# A minibinder against sarcosine oxidase subunit gamma

A loop proline, ringed by hydrophobic binder side chains, lies at the center of this site on sarcosine oxidase subunit gamma from Tropicimonas. The structures and binding effects described here are computed predictions, so experiments might show something different.

Target sequence, possibly one domain of the protein: MSDAARVTAVASGAPAAQVDCLPIQGMITLRGQPTEVAEAIRAATGCGLPEQRGIVFEGERGVAWMSPDEWLLLMPQEMVSECLATLAGELSSSHHLAVEVSDARAMFRISGTGAREALARVCPVDLSPATFAAGEIRRTRLAQVPAAFWIGADGAFRLVCFRSVARYAQDVLENAASGAPVGFFPEG

Starting binder, 67 residues: DEEIEEAIRIVKRLHRRLLRELQKRYDETGGNYDSVFDSPLFRAVMAAARLVFALKRELARRRRAAR

In silico complex, binder last:
């Protein structure tokens, strides 16, 4: 062979995505009217009210839009009691529901260059970078179970589901992550 | 190979259109999870995605074998 052998595209023999089940994360479900909860959310988290299908963070604390009258507040578990007390004080005169759901949810971290493609295998969401980026959340189905996901500060996906289906969700995610990349997205 | 490439383009375009419609229905229902994700549209979205993945995998296999 007179020319150097053309380097073939490296076939991935190792998983292009890694799935980790995270320790319990501090989470509060907050329901109420947007105009009434915005100040309480800022007091408890430092965050403004996110846009529809948005998620915002200030340091370790965040707020995800779940529906027109429902938000998921995210924080280190040791801060949950303080945040609940703040919400109760701010919303004492307003109709609301604030409930800790930390133990009722499981959270996964999906990382690696194949993470978008892995999620696209099992979620009916347009995961192209032009359509889904940091600052956005999607409530969807992870195969057969409800789930929501977003991109965390480290660039990896975070996915939340009910604790009762955590084993199923982990199996689905790991199976999707083990598939060889096919270049589903033009940009990666 | 050319037929597979054309099929990928067609199905991927369809898949993106179906995804857009699925998202629109989700937004219109205020996030009504079950009415969106227990529908023929949802099944079509997932089937189209699976087909694109399978075709791209087969095309890659053929190109490796042809070298």
């Amino acid at each position: 062979m007179s020319d150097a052998a053309r380097v073939t595209a490296v076939a991935s023999g190792a998983p292009a995505a890694q799935v980790d089940c995270l320790p319990i994360q501090g989470m509060i479900t907050l329901r109420g009217q947007p105009t009434e909860v915005a100040e309480a959310i800022r007091a408890a988290t430092g965050c403004g009210l996110p846009e529809q299908r948005g998620i915002v963070f200030e340091g370790e604390r965040g707020v995800a839009w779940m529906s027109p009258d429902e938000w998921l507040l995210l924080m280190p578990q040791e801060m949950v009691s303080e945040c609940l007390a703040t919400l109760a004080g701010e919303l004492s005169s307003s109709h609301h529901l604030a409930v800790e759901v930390s133990d009722a949810r499981a959270m996964f971290r999906i990382s690696g260059t194949g993470a978008r493609e892995a999620l696209a295998r099992v979620c009916p969401v347009d995961l192209s970078p032009a359509t889904f980026a940091a600052g956005e959340i999607r409530r969807t189905r992870l195969a057969q179970v409800p789930a929501a996901f977003w991109i965390g500060a480290d660039g990896a996906f975070r996915l939340v589901c009910f604790r009762s289906v955590a084993r199923y969700a982990q199996d689905v995610l790991e199976n999707a992550a083990s598939g060889a990349p096919v270049g589903f997205f033009p940009e990666g | 190979d050319e037929e597979i490439e054309e099929a990928i383009r067609i199905v991927k375009r369809l898949h993106r259109r179906l995804l857009r419609e699925l998202q629109k229905r989700y937004d219109e229902t205020g996030g009504n999870y079950d009415s969106v994700f227990d529908s023929p549209l949802f099944r079509a979205v997932m089937a189209a995605a699976r087909l694109v993945f399978a075709l791209k995998r087969e095309l890659a296999r053929r190109r490796r074998a042809a070298r």

That proline is the target's Pro124, and all three binder helices touch it. Each trial alters the working design, meaning the best binder so far, and is compared with it.

## The helical patch and the proline loop

What does F53H do in the binder's third helix? It is predicted to weaken binding greatly and is dropped. Phe53 lies against target Glu117, Ala120 and Arg121 on a helix, and Val182 and Phe184 on a loop. The histidine variant cannot be placed reliably, but its smaller, more polar ring probably suits this patch poorly.

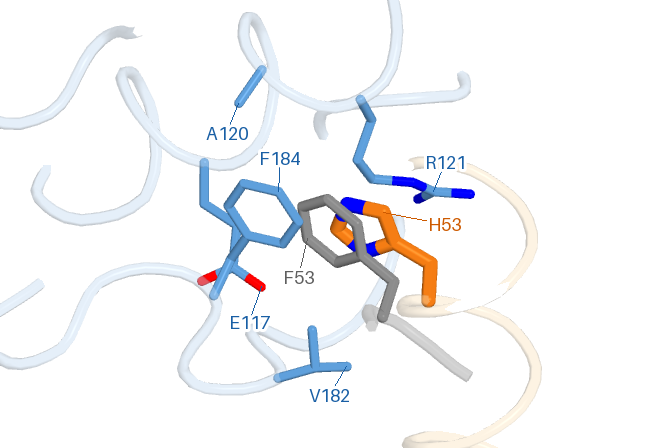
F53H, with the old side chain gray, the new one orange, and target Glu117, Ala120, Arg121, Val182 and Phe184 blue. The close-ups each come from a single predicted structure, whose polar contacts are dashed; some don't hold up in repeat predictions, and the text doesn't count them.

How does L19Y fare in the first helix? The variant is expected to be a much weaker binder, so leucine stays. Leu19 rests on target Pro124, Val125 and Asp126. No dependable binding arrangement emerges with tyrosine, whose ring may be too bulky here.

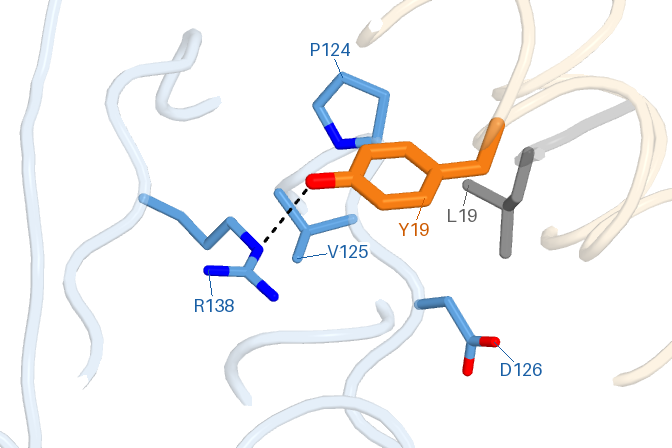
L19Y beside target Pro124, Val125, Asp126 and Arg138.

What about L19N at the same position? This change is predicted to weaken binding and is set aside. Asparagine hydrogen-bonds to the backbone of target Val125 but loses Pro124. Elsewhere, binder Arg16 reaches target Asp126, and binder Tyr33 shifts from target Thr140 to Arg139. Both replacements suggest that position 19 needs a medium-sized hydrophobic side chain.

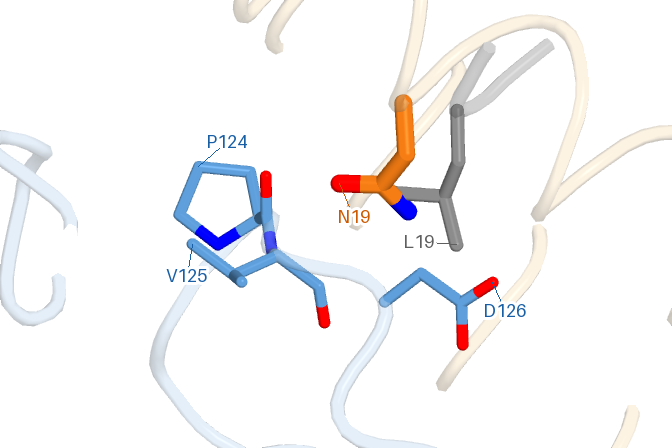
L19N beside target Pro124, Val125 and Asp126.

What happens when F53E puts an acid in the third helix? A weaker binder is expected, and Phe53 remains. Glutamate could in principle pair with target Arg121, but the modelled complex is too uncertain to show that. Losing the ring's broad nonpolar surface is a likely cost.

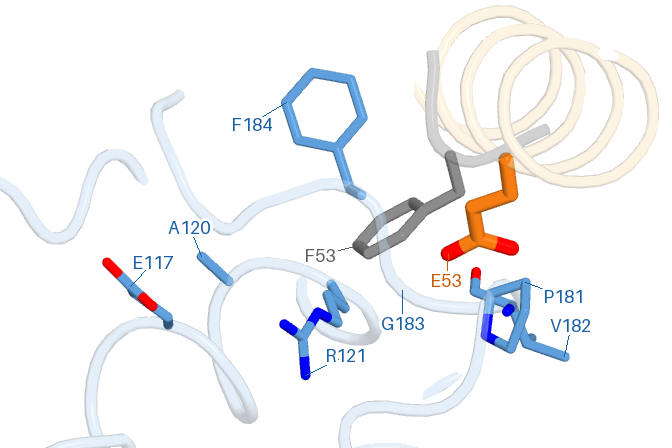
F53E among target Glu117, Ala120, Arg121, Val182 and Phe184.

How does the charge reversal R57E, one helical turn along, affect binding? It is predicted to strengthen binding and enters the working design. Arg57 sits close to target Arg121, positive beside positive, whereas Glu57 forms a salt bridge with it. Turning repulsion into attraction plausibly explains the gain.

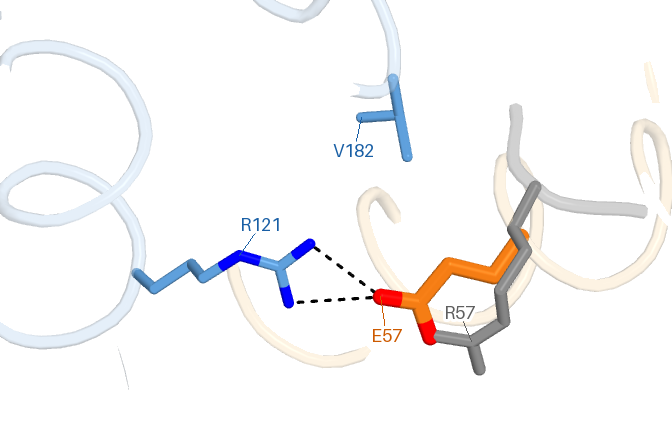
R57E near target Arg121 and Val182.

## The strand face and the hydrophobic contacts

What does D38V do in the loop after the binder's second helix? Predicted binding is about the same, and Asp38 stays. Valine gives up a salt bridge to target Arg141 and only grazes that residue, while binder Tyr33 loses its hold on target Thr140. These interactions appear to add little on balance.

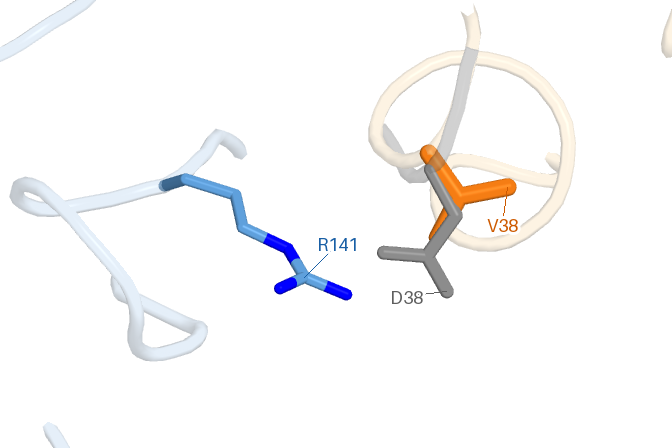
D38V next to target Arg141.

How do K56L and R67Q fare together? The pair is expected to make a stronger binder, and both changes are carried forward. In the third helix, Lys56 touches target Val182 and hydrogen-bonds to the backbone of Gly183; leucine instead nestles against Val182 and Phe184. Binder position 67, at the chain's end, has no lasting contact in either form. The added hydrophobic contact is the likelier cause, though neither change is tested alone.

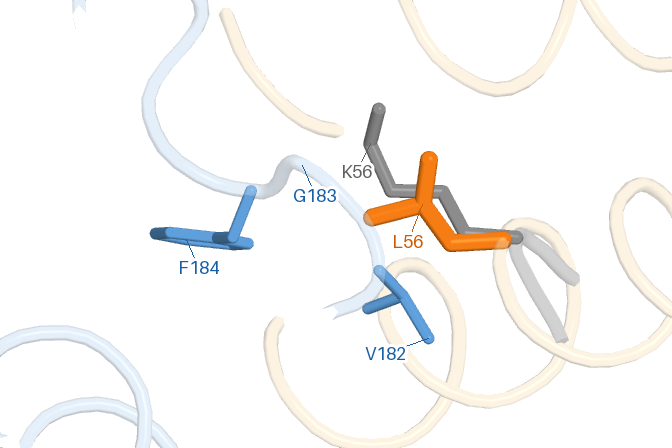
K56L with target Val182, Gly183 and Phe184.

What follows from M46L, also in the third helix? It is predicted to weaken binding, so methionine is retained. Met46 reaches target Val122 and Pro124, while leucine makes no consistent contact. Both are hydrophobic, which suggests that methionine's longer, flexible chain is what matters.

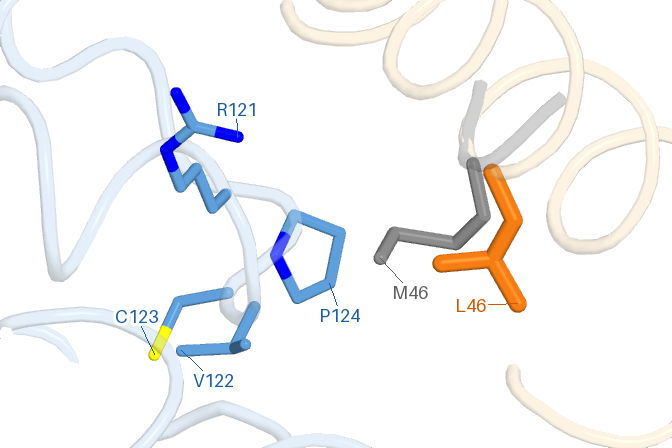
M46L near target Arg121, Val122, Cys123 and Pro124.

How does the second helix respond to F37W? Binding is predicted to stay much as it is, and Phe37 remains. Tryptophan covers the same target residues, Pro124, Thr140 and Arg141, but the binder's backbone hydrogen bond to Arg141 disappears. The larger ring seems to fit without a net benefit.

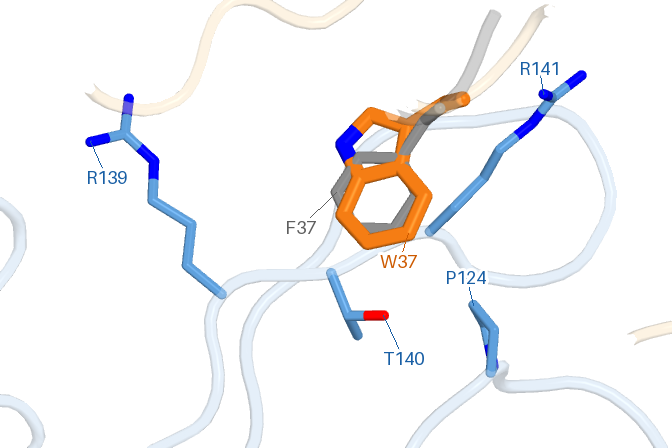
F37W beside target Pro124, Arg139, Thr140 and Arg141.

## Along the first helix and its adjoining loop

What is the effect of R16W in the first helix? An equally strong binder is expected, roughly speaking, and the change is not kept. Arg16 forms a salt bridge with target Asp126 and hydrogen bonds with Ser128 and Thr131. Tryptophan instead lies against Asp126, Phe184, Phe185 and Pro186. Binder Lys12 and His15 gain contacts around target Phe184, while binder Val45 loses target Pro124, so gains and losses may cancel.

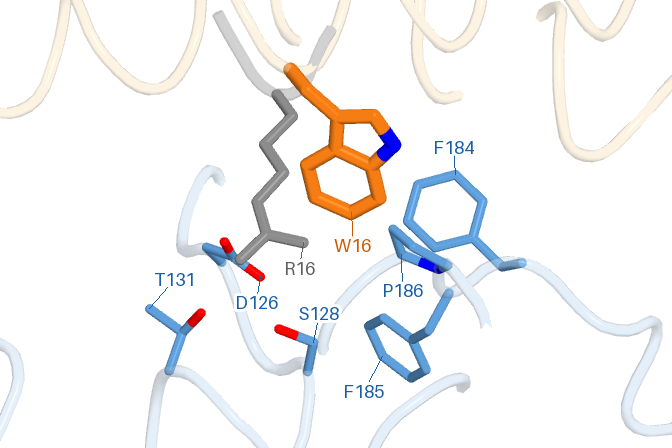
R16W with target Asp126, Ser128, Thr131, Phe184, Phe185 and Pro186.

And G30W, in the loop that follows? Predicted binding hardly moves, so glycine stays. Gly30 just brushes target Pro68, whereas tryptophan meets Gln52, Trp65 and Pro68. The contacts do not explain why this extra surface brings no gain.

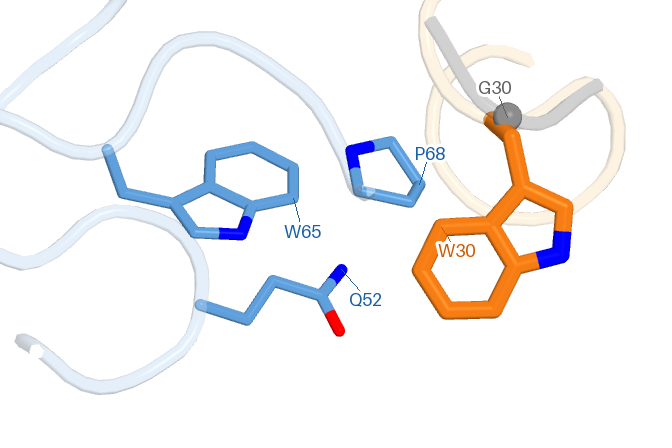
G30W near target Gln52, Trp65 and Pro68.

## Along the third helix

What does F53V do to the working design? It is predicted to weaken binding sharply and is discarded. Valine still touches target Arg121 and Phe184 but misses Glu117, Ala120 and Val182. Binder Leu56 also loses target Phe184, and binder Glu57 loses its salt bridge, although binder Met46 gains target Cys123. Hydrophobicity alone seems insufficient: the phenyl ring probably fills the patch and helps seat its neighbors.

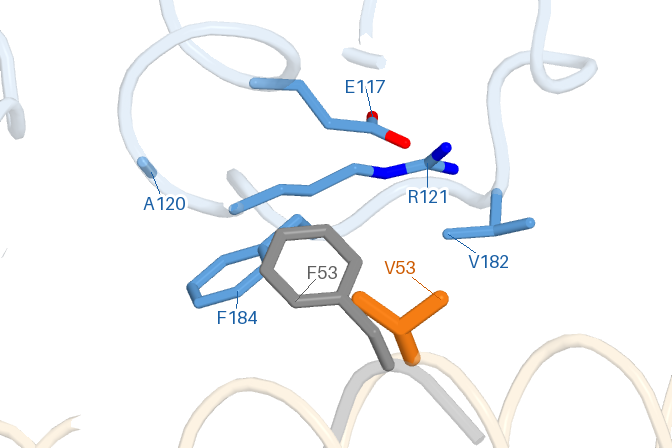
F53V among target Glu117, Ala120, Arg121, Val182 and Phe184.

What comes of combining F37L in the second helix with F53L? The result is expected to be a far weaker binder, and both phenylalanines stay. Their rings cover separate target areas, around Arg141 and Arg121 respectively, and without them the binder has no reliable modelled position. The loss cannot be assigned to either change alone.

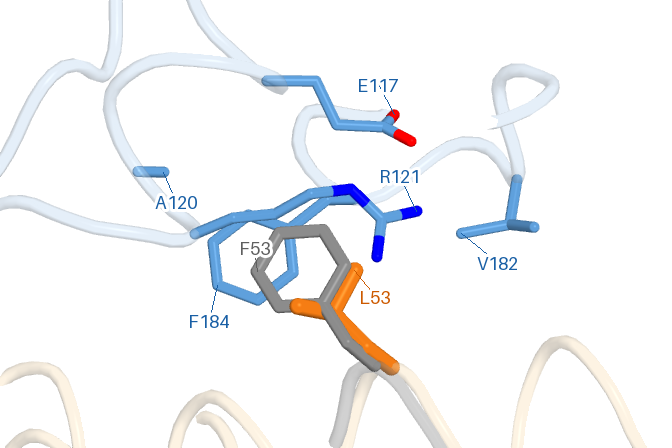
F53L with target Glu117, Ala120, Arg121, Val182 and Phe184.

How does L51R affect the design? It leaves predicted binding essentially unchanged and is not adopted. Neither leucine nor arginine stays in contact with the target, which probably explains why such different side chains perform alike.

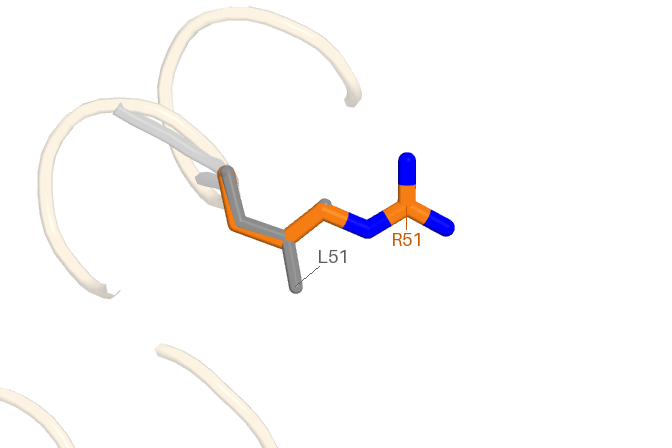
L51R on the binder, with no target residue close enough to draw.

What does adding a hydroxyl through F42Y do? It is predicted to strengthen binding and joins the working design. Tyr42 keeps phenylalanine's contacts with target Pro124 and Arg141, and adds hydrogen bonds to Arg141 and the backbone of Ala143. Binder Tyr33 loses contact with target Thr140, but the new bonds apparently outweigh that.

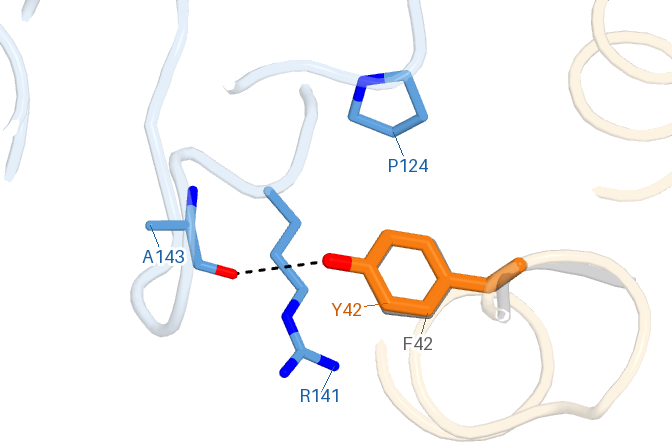
F42Y beside target Pro124, Arg141 and Ala143.

How do Y42D and F53W fare as a pair? Together they are predicted to weaken binding, and neither is kept. Asp42 trades tyrosine's ring contacts and hydrogen bonds for a salt bridge with target Arg141, while Trp53 touches the same residues as Phe53. Binder Phe37 loses target Pro124 and its backbone bond to Arg141, and first-helix contacts shift along the target strand. Disruption around position 42 is a plausible cause, but the effect of Trp53 is not isolated.

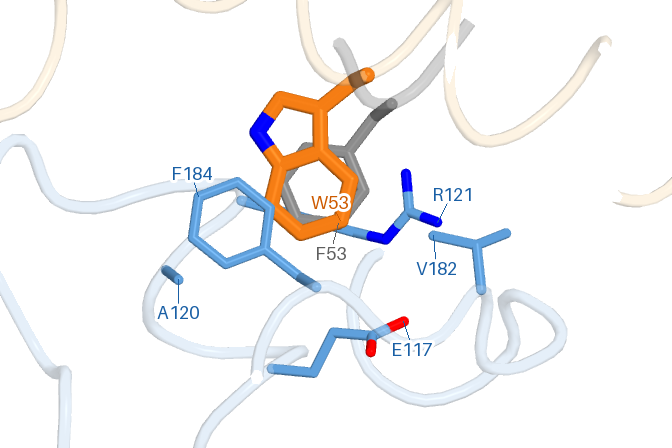
F53W among target Glu117, Ala120, Arg121, Val182 and Phe184.

## The whole interface

The best design carries F42Y, K56L, R57E and R67Q, and is expected to be a much stronger binder than the starting one.

Final binder: DEEIEEAIRIVKRLHRRLLRELQKRYDETGGNYDSVFDSPLYRAVMAAARLVFALLEELARRRRAAQ

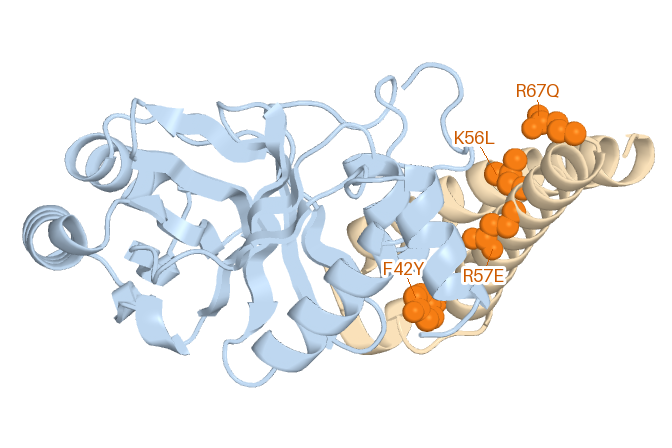
The final complex, with the target pale blue, the binder pale orange and the side chains that differ from the start as orange spheres.

The predictions favor a binder that surrounds target Pro124 with well-fitted side chains: leucine at 19, an aromatic ring at 37, methionine at 46 and a hydrogen-bonding tyrosine at 42. On the neighboring patch, they favor phenylalanine at binder position 53, an acid at 57 facing target Arg121, and probably leucine at 56 against target Val182 and Phe184.

They disfavor small or polar replacements at binder position 53, tyrosine or asparagine at 19, the shorter reach of leucine at 46, and a positive charge at 57. Tryptophan at 16, 30 or 37 is tolerated, but the added bulk brings no predicted gain in binding.